# Side-chain swaps in an antibody Fv against a 2'-5' RNA ligase family protein

The target, a 2'-5' RNA ligase family protein from Actinomycetes: MPAASTASEGMSVGVILGFPPAIAKELQRWRASFGDPMAGVVPAHITLVTTTLTDDWEATREHVRKVARSQSPFMVTISGTGTFRPVSPVVYINVEEGFDACVDLHRKLQTGPLERELPFSYHPHVTIAHDVAPESLDEAETVLESYRATFPVVSMGLYEHDAEGIWQLREELDFGTETDDDGGTGGTKTAADAGANGATAPH

The starting Fv, with heavy (HC) and light (LC) chains each numbered sequentially: VH: QVQLVESGGNVVQPGRSLRLSCTASGFTFSDYNMHWVRQAPDKGLEWVAIIDNKGGRTFYADSVKGRFTISRDNSKDTLYLQMNSLRAEDTAVYYCAKMLGSTGSEYGMDVWGQGTTVTVSS VL: DIQMTQSPSTLSASVGDRVTITCRASQSISSYFAWYQQKPGKAPKLLIYKASSLQSGVPSRFSGSGSGTEFTLTISGLQPDDFATYYCQQFYLGGTFGQGTKVEIK

This is the structural model for those sequences.
Amino acid sequence: MPAASTASEGMSVGVILGFPPAIAKELQRWRASFGDPMAGVVPAHITLVTTTLTDDWEATREHVRKVARSQSPFMVTISGTGTFRPVSPVVYINVEEGFDACVDLHRKLQTGPLERELPFSYHPHVTIAHDVAPESLDEAETVLESYRATFPVVSMGLYEHDAEGIWQLREELDFGTETDDDGGTGGTKTAADAGANGATAPH
Amino acid sequence: QVQLVESGGNVVQPGRSLRLSCTASGFTFSDYNMHWVRQAPDKGLEWVAIIDNKGGRTFYADSVKGRFTISRDNSKDTLYLQMNSLRAEDTAVYYCAKMLGSTGSEYGMDVWGQGTTVTVSS
Amino acid sequence: DIQMTQSPSTLSASVGDRVTITCRASQSISSYFAWYQQKPGKAPKLLIYKASSLQSGVPSRFSGSGSGTEFTLTISGLQPDDFATYYCQQFYLGGTFGQGTKVEIK
């Protein structure tokens, strides 16, 4: 029997939407207040593609880049709480505006090298409490029931799930713009470039 | 009147597959999380699986994980349990049950079907 | 899976007695908890939901209490109709049942 002792046999990847720095910081403070042990380590996000095994990293990267280039920036509104209990001990904030864009991105991304059958329908959301005391889940659902924030989303992040089970950002992929490679209007790319790079929450 | 009716129970050999159905009436099916629960002859209740009201999330007992799949079709007011790789230990009456309350805030199952019997034997 | 441990497994009591059944969770589950009654050949019947709320149509001699890890079903003034098996269930994650308590009436 041949020994297949490589450092990694296939890779687990995910794709997420991050938030502008002010929103990200606000959500991280709430997550910390509910006792989420990962609040200072994993930023708040909307998942587009959850844990997906791939054996062709370069094809995967190119696929995700292609989808990103085909997407225009869009507005997201997150508002109001929900829970997956008792299916899962999670309280989350709903996505209102931008819901269909998230669903469309998910559908485009779940093709080719990332194609898989999911046991559930995709539903975009922002997890704000998980792996905390039951009473803290109750508090999160109540305290944030009136929460509302609206912001533009200009990029998505490609993550790899490492051997320790930690998600590592491998690439932040800017969405396309209406005015691509256009040098004819005197430097318009600078404004679009600034908008594309400034909206994502870093680690 | 609120009602759940299970069907699809049968006598099958080990290793085979079976699909159970549970038809709901008298309430807005798509508002409620649903469970499958089973009870072997002369034994206690054993929880099997849950699916949320939209069908987007599921959770399984360790004893059936990887072999059973819970699903729902809200346009037909029907809950399903696909049972693969059946074992003698899966022999039981299978109940579907509706959670009380349309959110997750009232914890209990207030409406149960009459059950459908699955027998797995050689 | 979250383990739910009922005690006692069986109890015998006379009509009119006050009986108590206990259920202990392997971790805190807040009040995400219910009690059921089951008679032979029938589906279970919900008695208590959300740990302490009496289900419609259930006699007031049944009551539930507890939160966190320990829960109690009390039957005050046991009746002949209360001969049955009783189950607890958690709803923090999934819906694990306790192993049951058979109440035998003398």
């Amino acid at each position: 029997m041949p020994a297949a002792s490589t450092a990694s046999e296939g890779m687990s990847v995910g794709v997420i939407l991050g938030f502008p720095p002010a929103i990200a910081k606000e959500l991280q403070r709430w997550r910390a207040s509910f006792g989420d042990p990962m609040a200072g380590v994993v930023p708040a996000h909307i998942t587009l593609v959850t844990t997906t095994l791939t054996d062709d990293w370069e094809a995967t990267r190119e696929h995700v880049r292609k989808v990103a280039r085909s997407q225009s920036p869009f507005m997201v509104t997150i508002s109001g709480t929900g829970t997956f209990r008792p299916v899962s001990p999670v309280v989350y904030i709903n996505v209102e505006e931008g819901f269909d864009a998230c669903v469309d991105l998910h559908r485009k991304l779940q093709t080719g090298p990332l194609e898989r059958e999911l046991p559930f329908s995709y539903h975009p959301h922002v997890t704000i409490a998980h792996d905390v005391a039951p009473e803290s889940l109750d508090e999160a659902e109540t305290v944030l029931e009136s929460y509302r924030a609206t912001f533009p989303v200009v990029s998505m992040g490609l993550y790899e799930h490492d051997a320790e089970g930690i998600w590592q950002l491998r690439e932040e992929l800017d969405f396309g713009t209406e005015t691509d490679d256009d040098g004819g209007t005197g430097g318009t790319k600078t404004a679009a470039d600034a908008g594309a790079n400034g909206a994502t929450a870093p680690h | 009147q609120v009602q759940l009716v299970e069907s699809g129970g049968n006598v099958v050999q080990p290793g085979r597959s079976l699909r159970l159905s549970c038809t709901a009436s008298g309430f807005t099916f798509s508002d409620y999380n649903m469970h499958w629960v089973r009870q072997a002859p002369d034994k206690g209740l054993e929880w099997v699986a849950i699916i949320d009201n939209k069908g987007g999330r599921t959770f399984y007992a360790d004893s059936v994980k990887g072999r059973f799949t819970i699903s729902r079709d809200n346009s037909k007011d029907t809950l399903y349990l696909q049972m693969n790789s059946l074992r003698a230990e899966d022999t039981a009456v299978y109940y579907c049950a509706k959670m009380l309350g349309s959110t997750g805030s009232e914890y209990g199952m207030d409406v149960w079907g009459q059950g459908t019997t699955v027998t797995v034997s050689s | 899976d979250i383990q739910m441990t009922q005690s006692p497994s069986t109890l015998s009591a006379s009509v009119g007695d006050r009986v108590t059944i206990t259920c202990r969770a392997s971790q805190s589950i807040s009040s995400y908890f219910a009690w059921y009654q089951q008679k032979p050949g029938k589906a279970p019947k919900l008695l208590i939901y959300k740990a302490s709320s009496l289900q419609s149509g259930v006699p007031s001699r049944f009551s539930g209490s507890g939160s966190g890890t320990e829960f109690t079903l009390t039957i005050s003034g046991l009746q002949p109709d209360d001969f049955a098996t009783y189950y607890c269930q958690q709803f923090y994650l999934g819906g694990t049942f306790g192993q049951g308590t058979k109440v035998e009436i003398k």

All structures here are computer models, and all binding effects are predicted from them rather than measured.

## Candidate 1: HC I50S

With HC I50S, the modelled complex seems far more loosely bound than the starting design, which remains the template, the best design so far. In CDR-H2, I50 rests against target loop residues P86 and V87. Serine yields no reliable pose, probably because it is too small and polar to cover them.

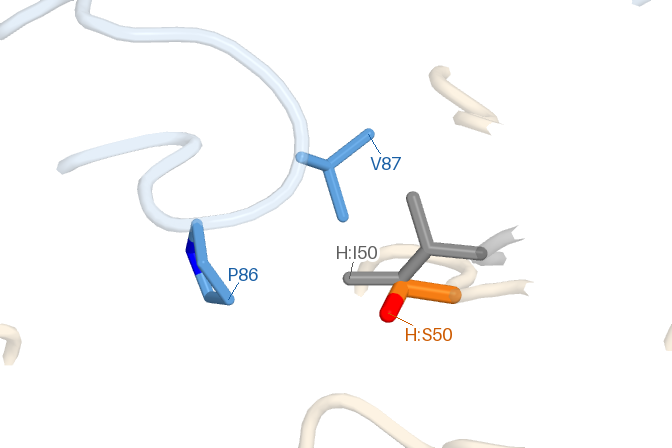
HC I50S beside target P86 and V87, with the old side chain gray, the new one orange and target residues blue. Here and below, any dashes link polar atoms that lie close in one sampled model; the text goes by what most predictions agree on, which may be fewer bonds.

## Candidate 2: LC Y92E

For LC Y92E, predicted binding moves downward. This CDR-L3 tyrosine lies against target P89, P134 and L137 and hydrogen-bonds to the V132 backbone. Glutamate's placement is uncertain, but a charge in place of the ring likely suits this nonpolar patch poorly.

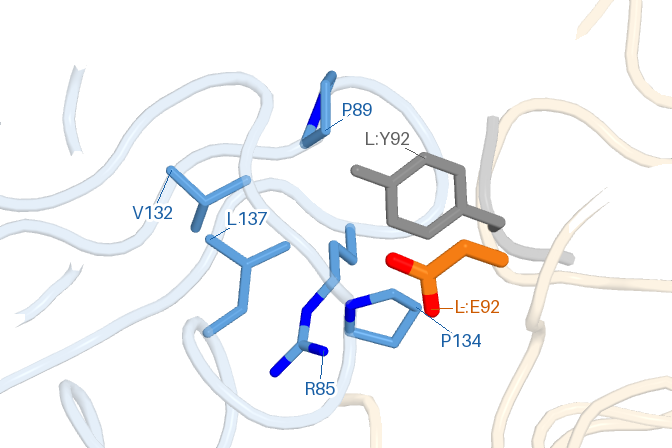
LC Y92E with target R85, P89, V132, P134 and L137.

## Candidate 3: LC L93F

The LC L93F swap decreases predicted affinity. In CDR-L3, L93 only grazes target P86 through P89. The variant has no dependable pose, so crowding by the rigid ring is only a possible explanation.

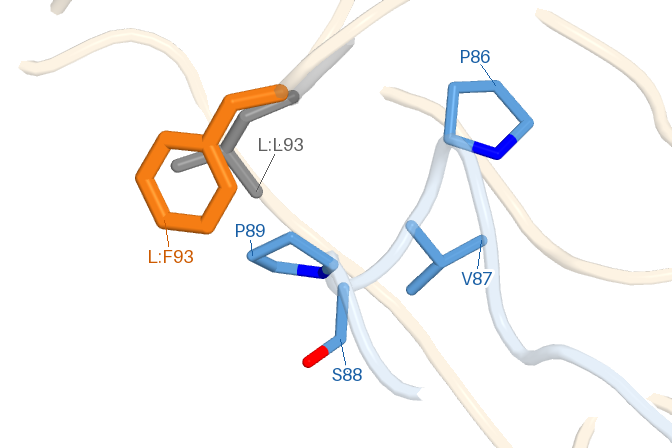
LC L93F, overlaid on the template's pose, with target P86 through P89.

## Candidate 4: HC R57F

With HC R57F, the complex is predicted to be much looser. Although charged, this CDR-H2 arginine packs against target F84 and V87. Phenylalanine gives no settled arrangement, suggesting that reach and flexibility matter more here than added hydrophobicity.

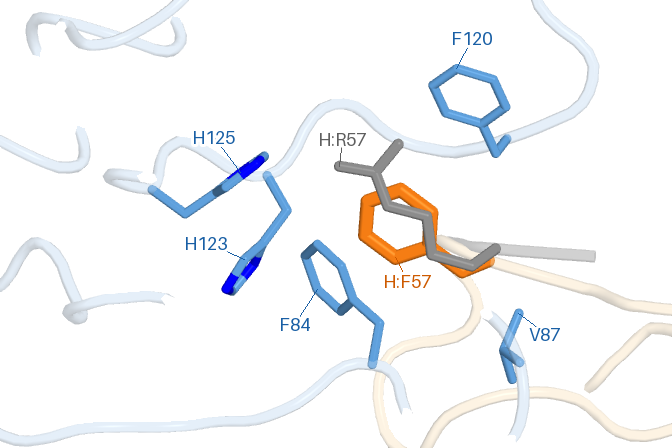
HC R57F with target F84, V87, F120, H123 and H125.

## Candidate 5: LC G94L

LC G94L sends computed binding sharply downward. G94, in CDR-L3, forms a backbone-to-backbone hydrogen bond with target P86. Leucine leaves the pose unresolved, and its side chain may obstruct that close approach.

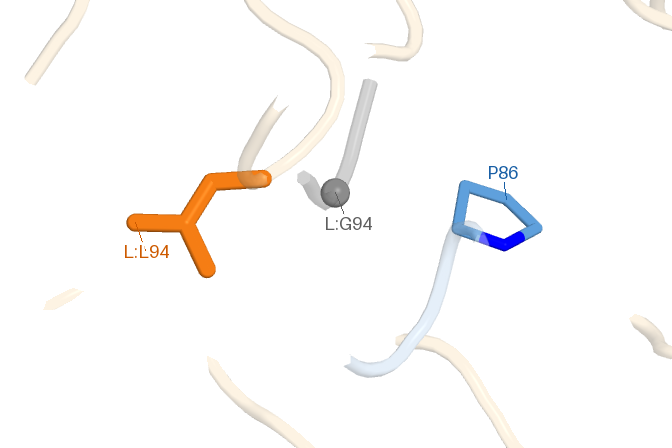
LC G94L, overlaid on the template's pose, with target P86.

## Candidate 6: LC S30L and LC Y32R

Together, LC S30L and Y32R greatly decrease predicted affinity. In CDR-L1, S30 touches target P134, while Y32 both packs against and hydrogen-bonds to target R85 and D138. No trustworthy pose emerges. Arginine might be repelled by R85, but the two swaps cannot be judged separately.

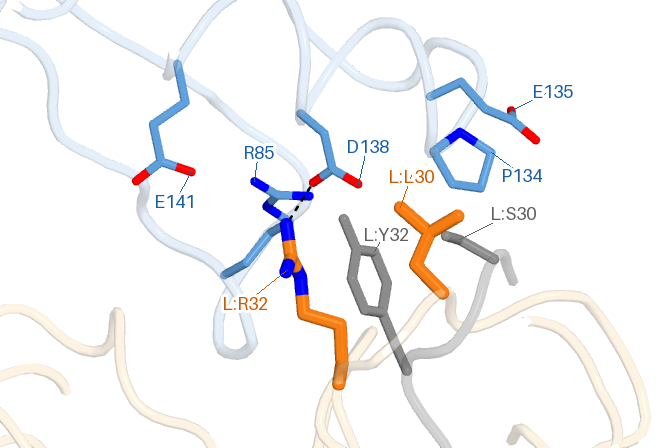
LC S30L and Y32R with target R85, P134, E135, D138 and E141.

## Candidate 7: LC S28L and LC S30Y

With LC S28L and S30Y, the modelled complex seems more loosely bound. Both CDR-L1 serines sit against P134 in a target helix. The larger replacements cannot be placed with confidence, and either might crowd that helix.

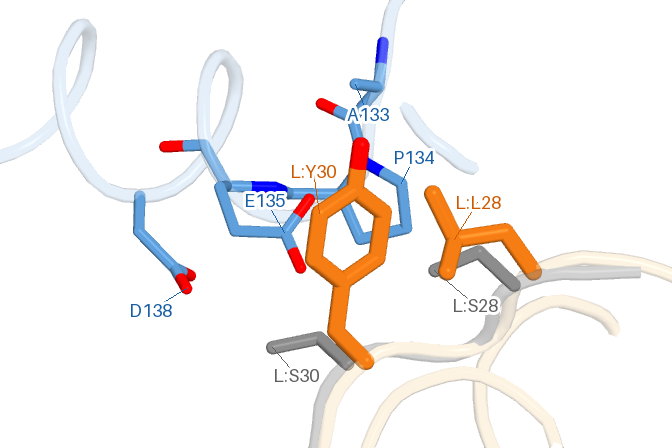
LC S28L and S30Y, overlaid on the template's pose, with target A133, P134, E135 and D138.

## Candidate 8: LC Y32V and LC G94L

For LC Y32V with G94L, predicted binding falls steeply. Valine cannot make the tyrosine's side-chain hydrogen bonds to target R85 and D138, and the pose is uncertain. Since G94L alone already causes a large drop, this pair reveals little about position 32.

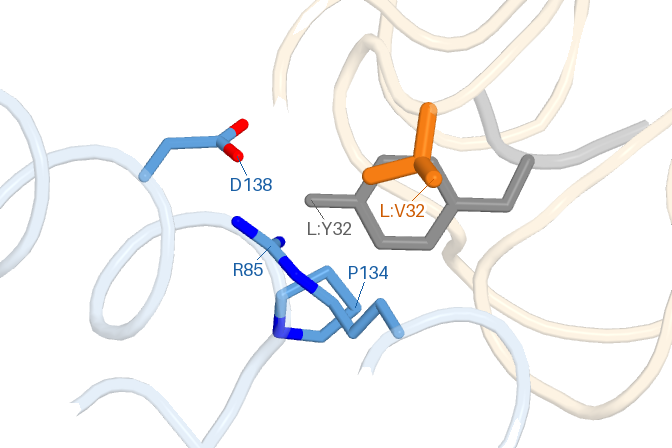
LC Y32V with target R85, P134 and D138.

## Candidate 9: LC G94T

The LC G94T swap greatly reduces expected affinity. Threonine is smaller and more polar than leucine, yet it too gives no reliable pose. The hydrogen bond to target P86 may depend on glycine's compactness or backbone freedom.

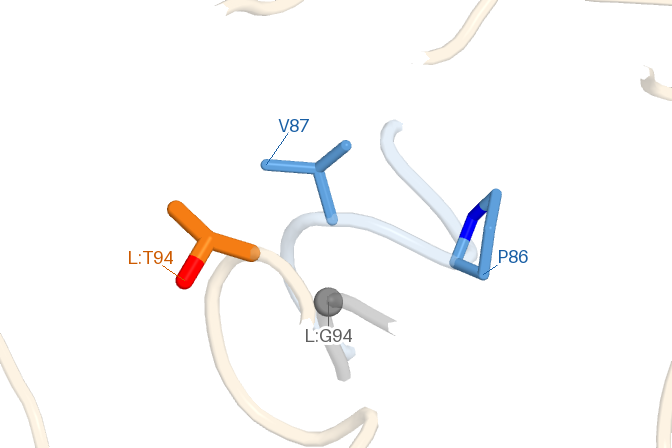
LC G94T with target P86 and V87.

## Candidate 10: HC G56V

With HC G56V, the modelled complex seems about as tightly bound as the template. In CDR-H2, G56 brushes target F120 and S121, whereas valine packs against S121. There appears to be room here, but the contact brings no clear benefit and the swap is not kept.

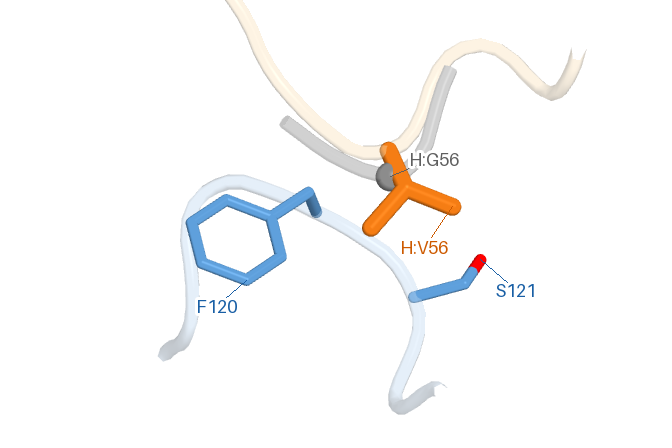
HC G56V with target F120 and S121.

## Candidate 11: HC T58F and LC S30Y

HC T58F with LC S30Y shifts predicted binding downward. T58, in CDR-H2, skims target V87, and S30 meets target P134. Neither new ring has a dependable position. S30Y is shared with candidate 7, which casts suspicion on it without isolating its effect.

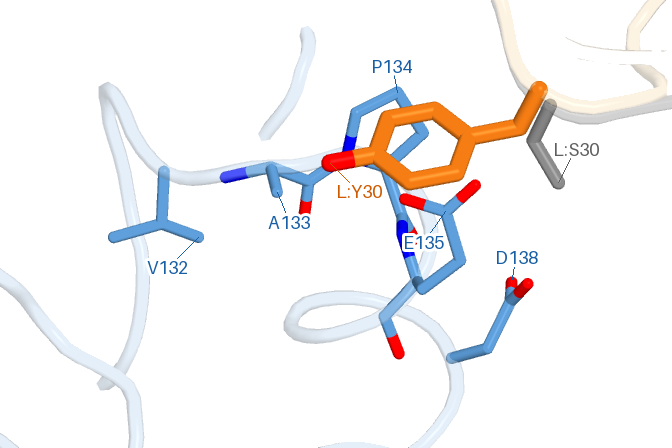
LC S30Y, overlaid on the template's pose, with target V132, A133, P134, E135 and D138.

## Candidate 12: LC L93Y

LC L93Y greatly decreases predicted affinity. Like phenylalanine, tyrosine gives no convincing pose where leucine lightly touches target P86 through P89. The two results suggest that an aromatic ring fits poorly here, despite the sparse original contact.

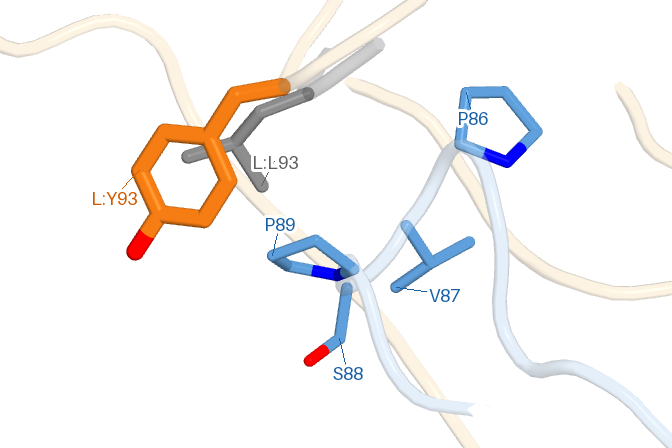
LC L93Y, overlaid on the template's pose, with target P86 through P89.

## Candidate 13: HC D31N

With HC D31N, the modelled complex seems more tightly bound, and this design becomes the template. The swap removes a negative charge from CDR-H1, but neither residue contacts the target steadily. Elsewhere, LC S30 loses its packing against target P134. The contacts do not explain the gain.

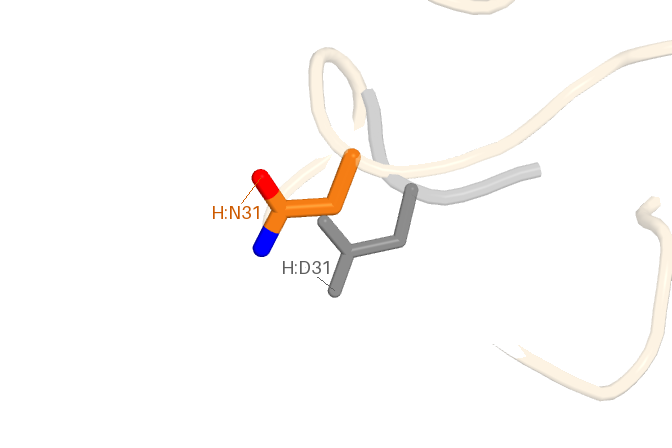
HC D31N, with no target residue near enough to draw.

## Candidate 14: HC M109L and LC F91L

For HC M109L with LC F91L, predicted binding moves upward, and both swaps join the template. HC position 109, in CDR-H3, has no steady target contact before or after. In CDR-L3, leucine packs against target P86 as phenylalanine did. The loops may settle together better, but neither swap can be credited alone.

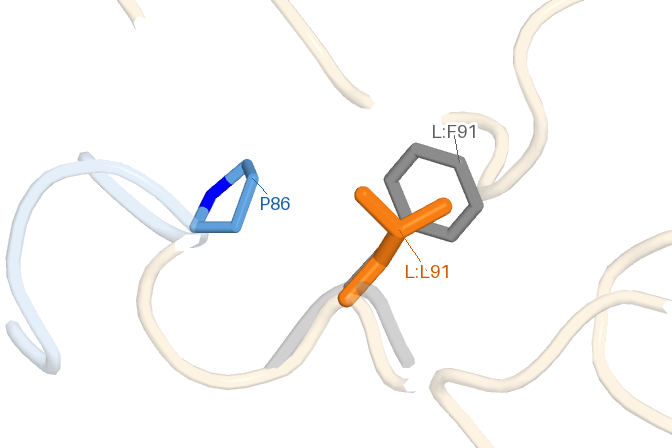
LC F91L with target P86.

## Candidate 15: HC T103G

HC T103G leaves predicted affinity essentially unchanged and is not carried forward. Neither residue at this CDR-H3 position engages the target consistently. A backbone hydrogen bond that the template now makes between HC K54 and target S121 disappears, with no evident net cost.

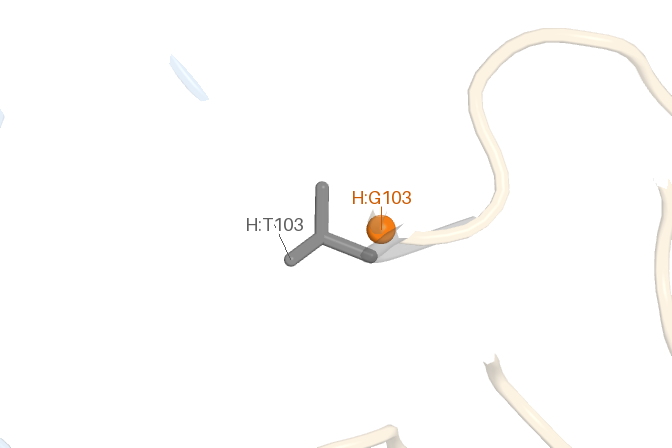
HC T103G, with no target residue near enough to draw.

## Candidate 16: HC G55I and LC Y92I

With HC G55I and LC Y92I, the modelled complex seems far looser. In CDR-H2, G55 just reaches target P119, F120 and S121, while Y92 now spans target R85, P89, P134 and L137. The variant's pose is unresolved. Added bulk at 55, loss of the broad ring at 92, or both could be responsible.

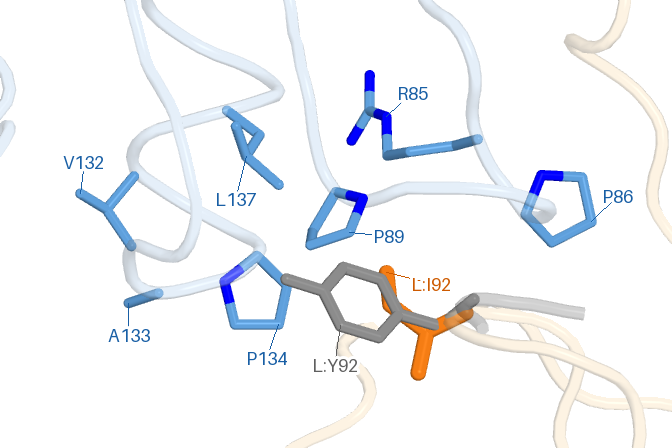
LC Y92I with target R85, P86, P89, V132, A133, P134 and L137.

## Candidate 17: LC F33L

LC F33L raises predicted binding and enters the template. Neither side chain at this CDR-L1 position makes steady target contact. Leucine might adjust the loop that presents neighboring LC Y32, but the contacts themselves offer no explanation.

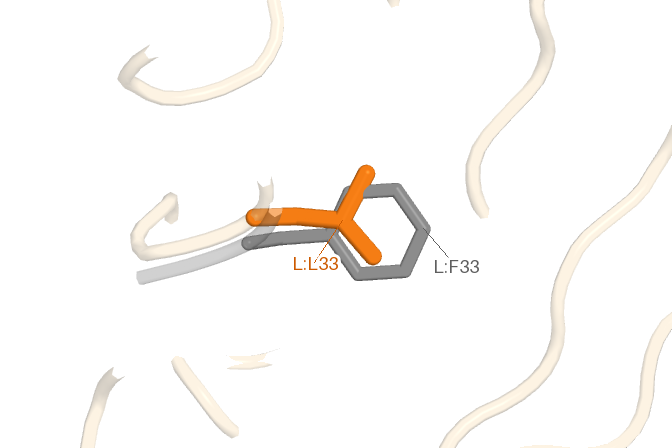
LC F33L, with no target residue near enough to draw.

## What this target wants from a binder

The best design combines HC D31N and M109L with LC F33L and F91L. It has a confidently modelled interface and is predicted to bind far better than the start.

Its sequence: VH: QVQLVESGGNVVQPGRSLRLSCTASGFTFSNYNMHWVRQAPDKGLEWVAIIDNKGGRTFYADSVKGRFTISRDNSKDTLYLQMNSLRAEDTAVYYCAKMLGSTGSEYGLDVWGQGTTVTVSS VL: DIQMTQSPSTLSASVGDRVTITCRASQSISSYLAWYQQKPGKAPKLLIYKASSLQSGVPSRFSGSGSGTEFTLTISGLQPDDFATYYCQQLYLGGTFGQGTKVEIK

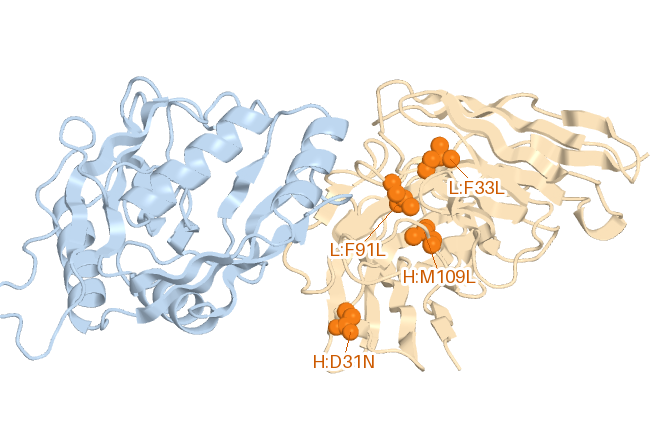
The final complex, with the target pale blue, the binder pale orange and side chains that differ from the start as orange spheres.

The predictions favor close cover of the target loop from F84 to P89. HC I50 supplies a branched hydrophobic side chain against P86 and V87, and HC R57 a long, flexible one against F84 and V87. LC G94 bonds to the P86 backbone and is best left as glycine. HC F59, M99 and Y107 add packing on this loop, though none was varied.

Toward the target helix, the models favor tyrosine at LC 92, spanning R85, P89, P134 and L137. Small polar LC S28 and S30 finish with hydrogen bonds to target E135 and D138, respectively, while LC Y32 packs against and bonds to R85 and D138. Evidence for keeping these three comes only from paired swaps. At the edge, HC K54 makes a backbone hydrogen bond to target S121.

The predictions disfavor a small polar residue at HC 50, a negative charge at LC 92, aromatic rings at HC 57 or LC 93, and side chains at LC 94. They favor preserving the central contacts and making conservative swaps around them, mostly at positions with no steady target contact.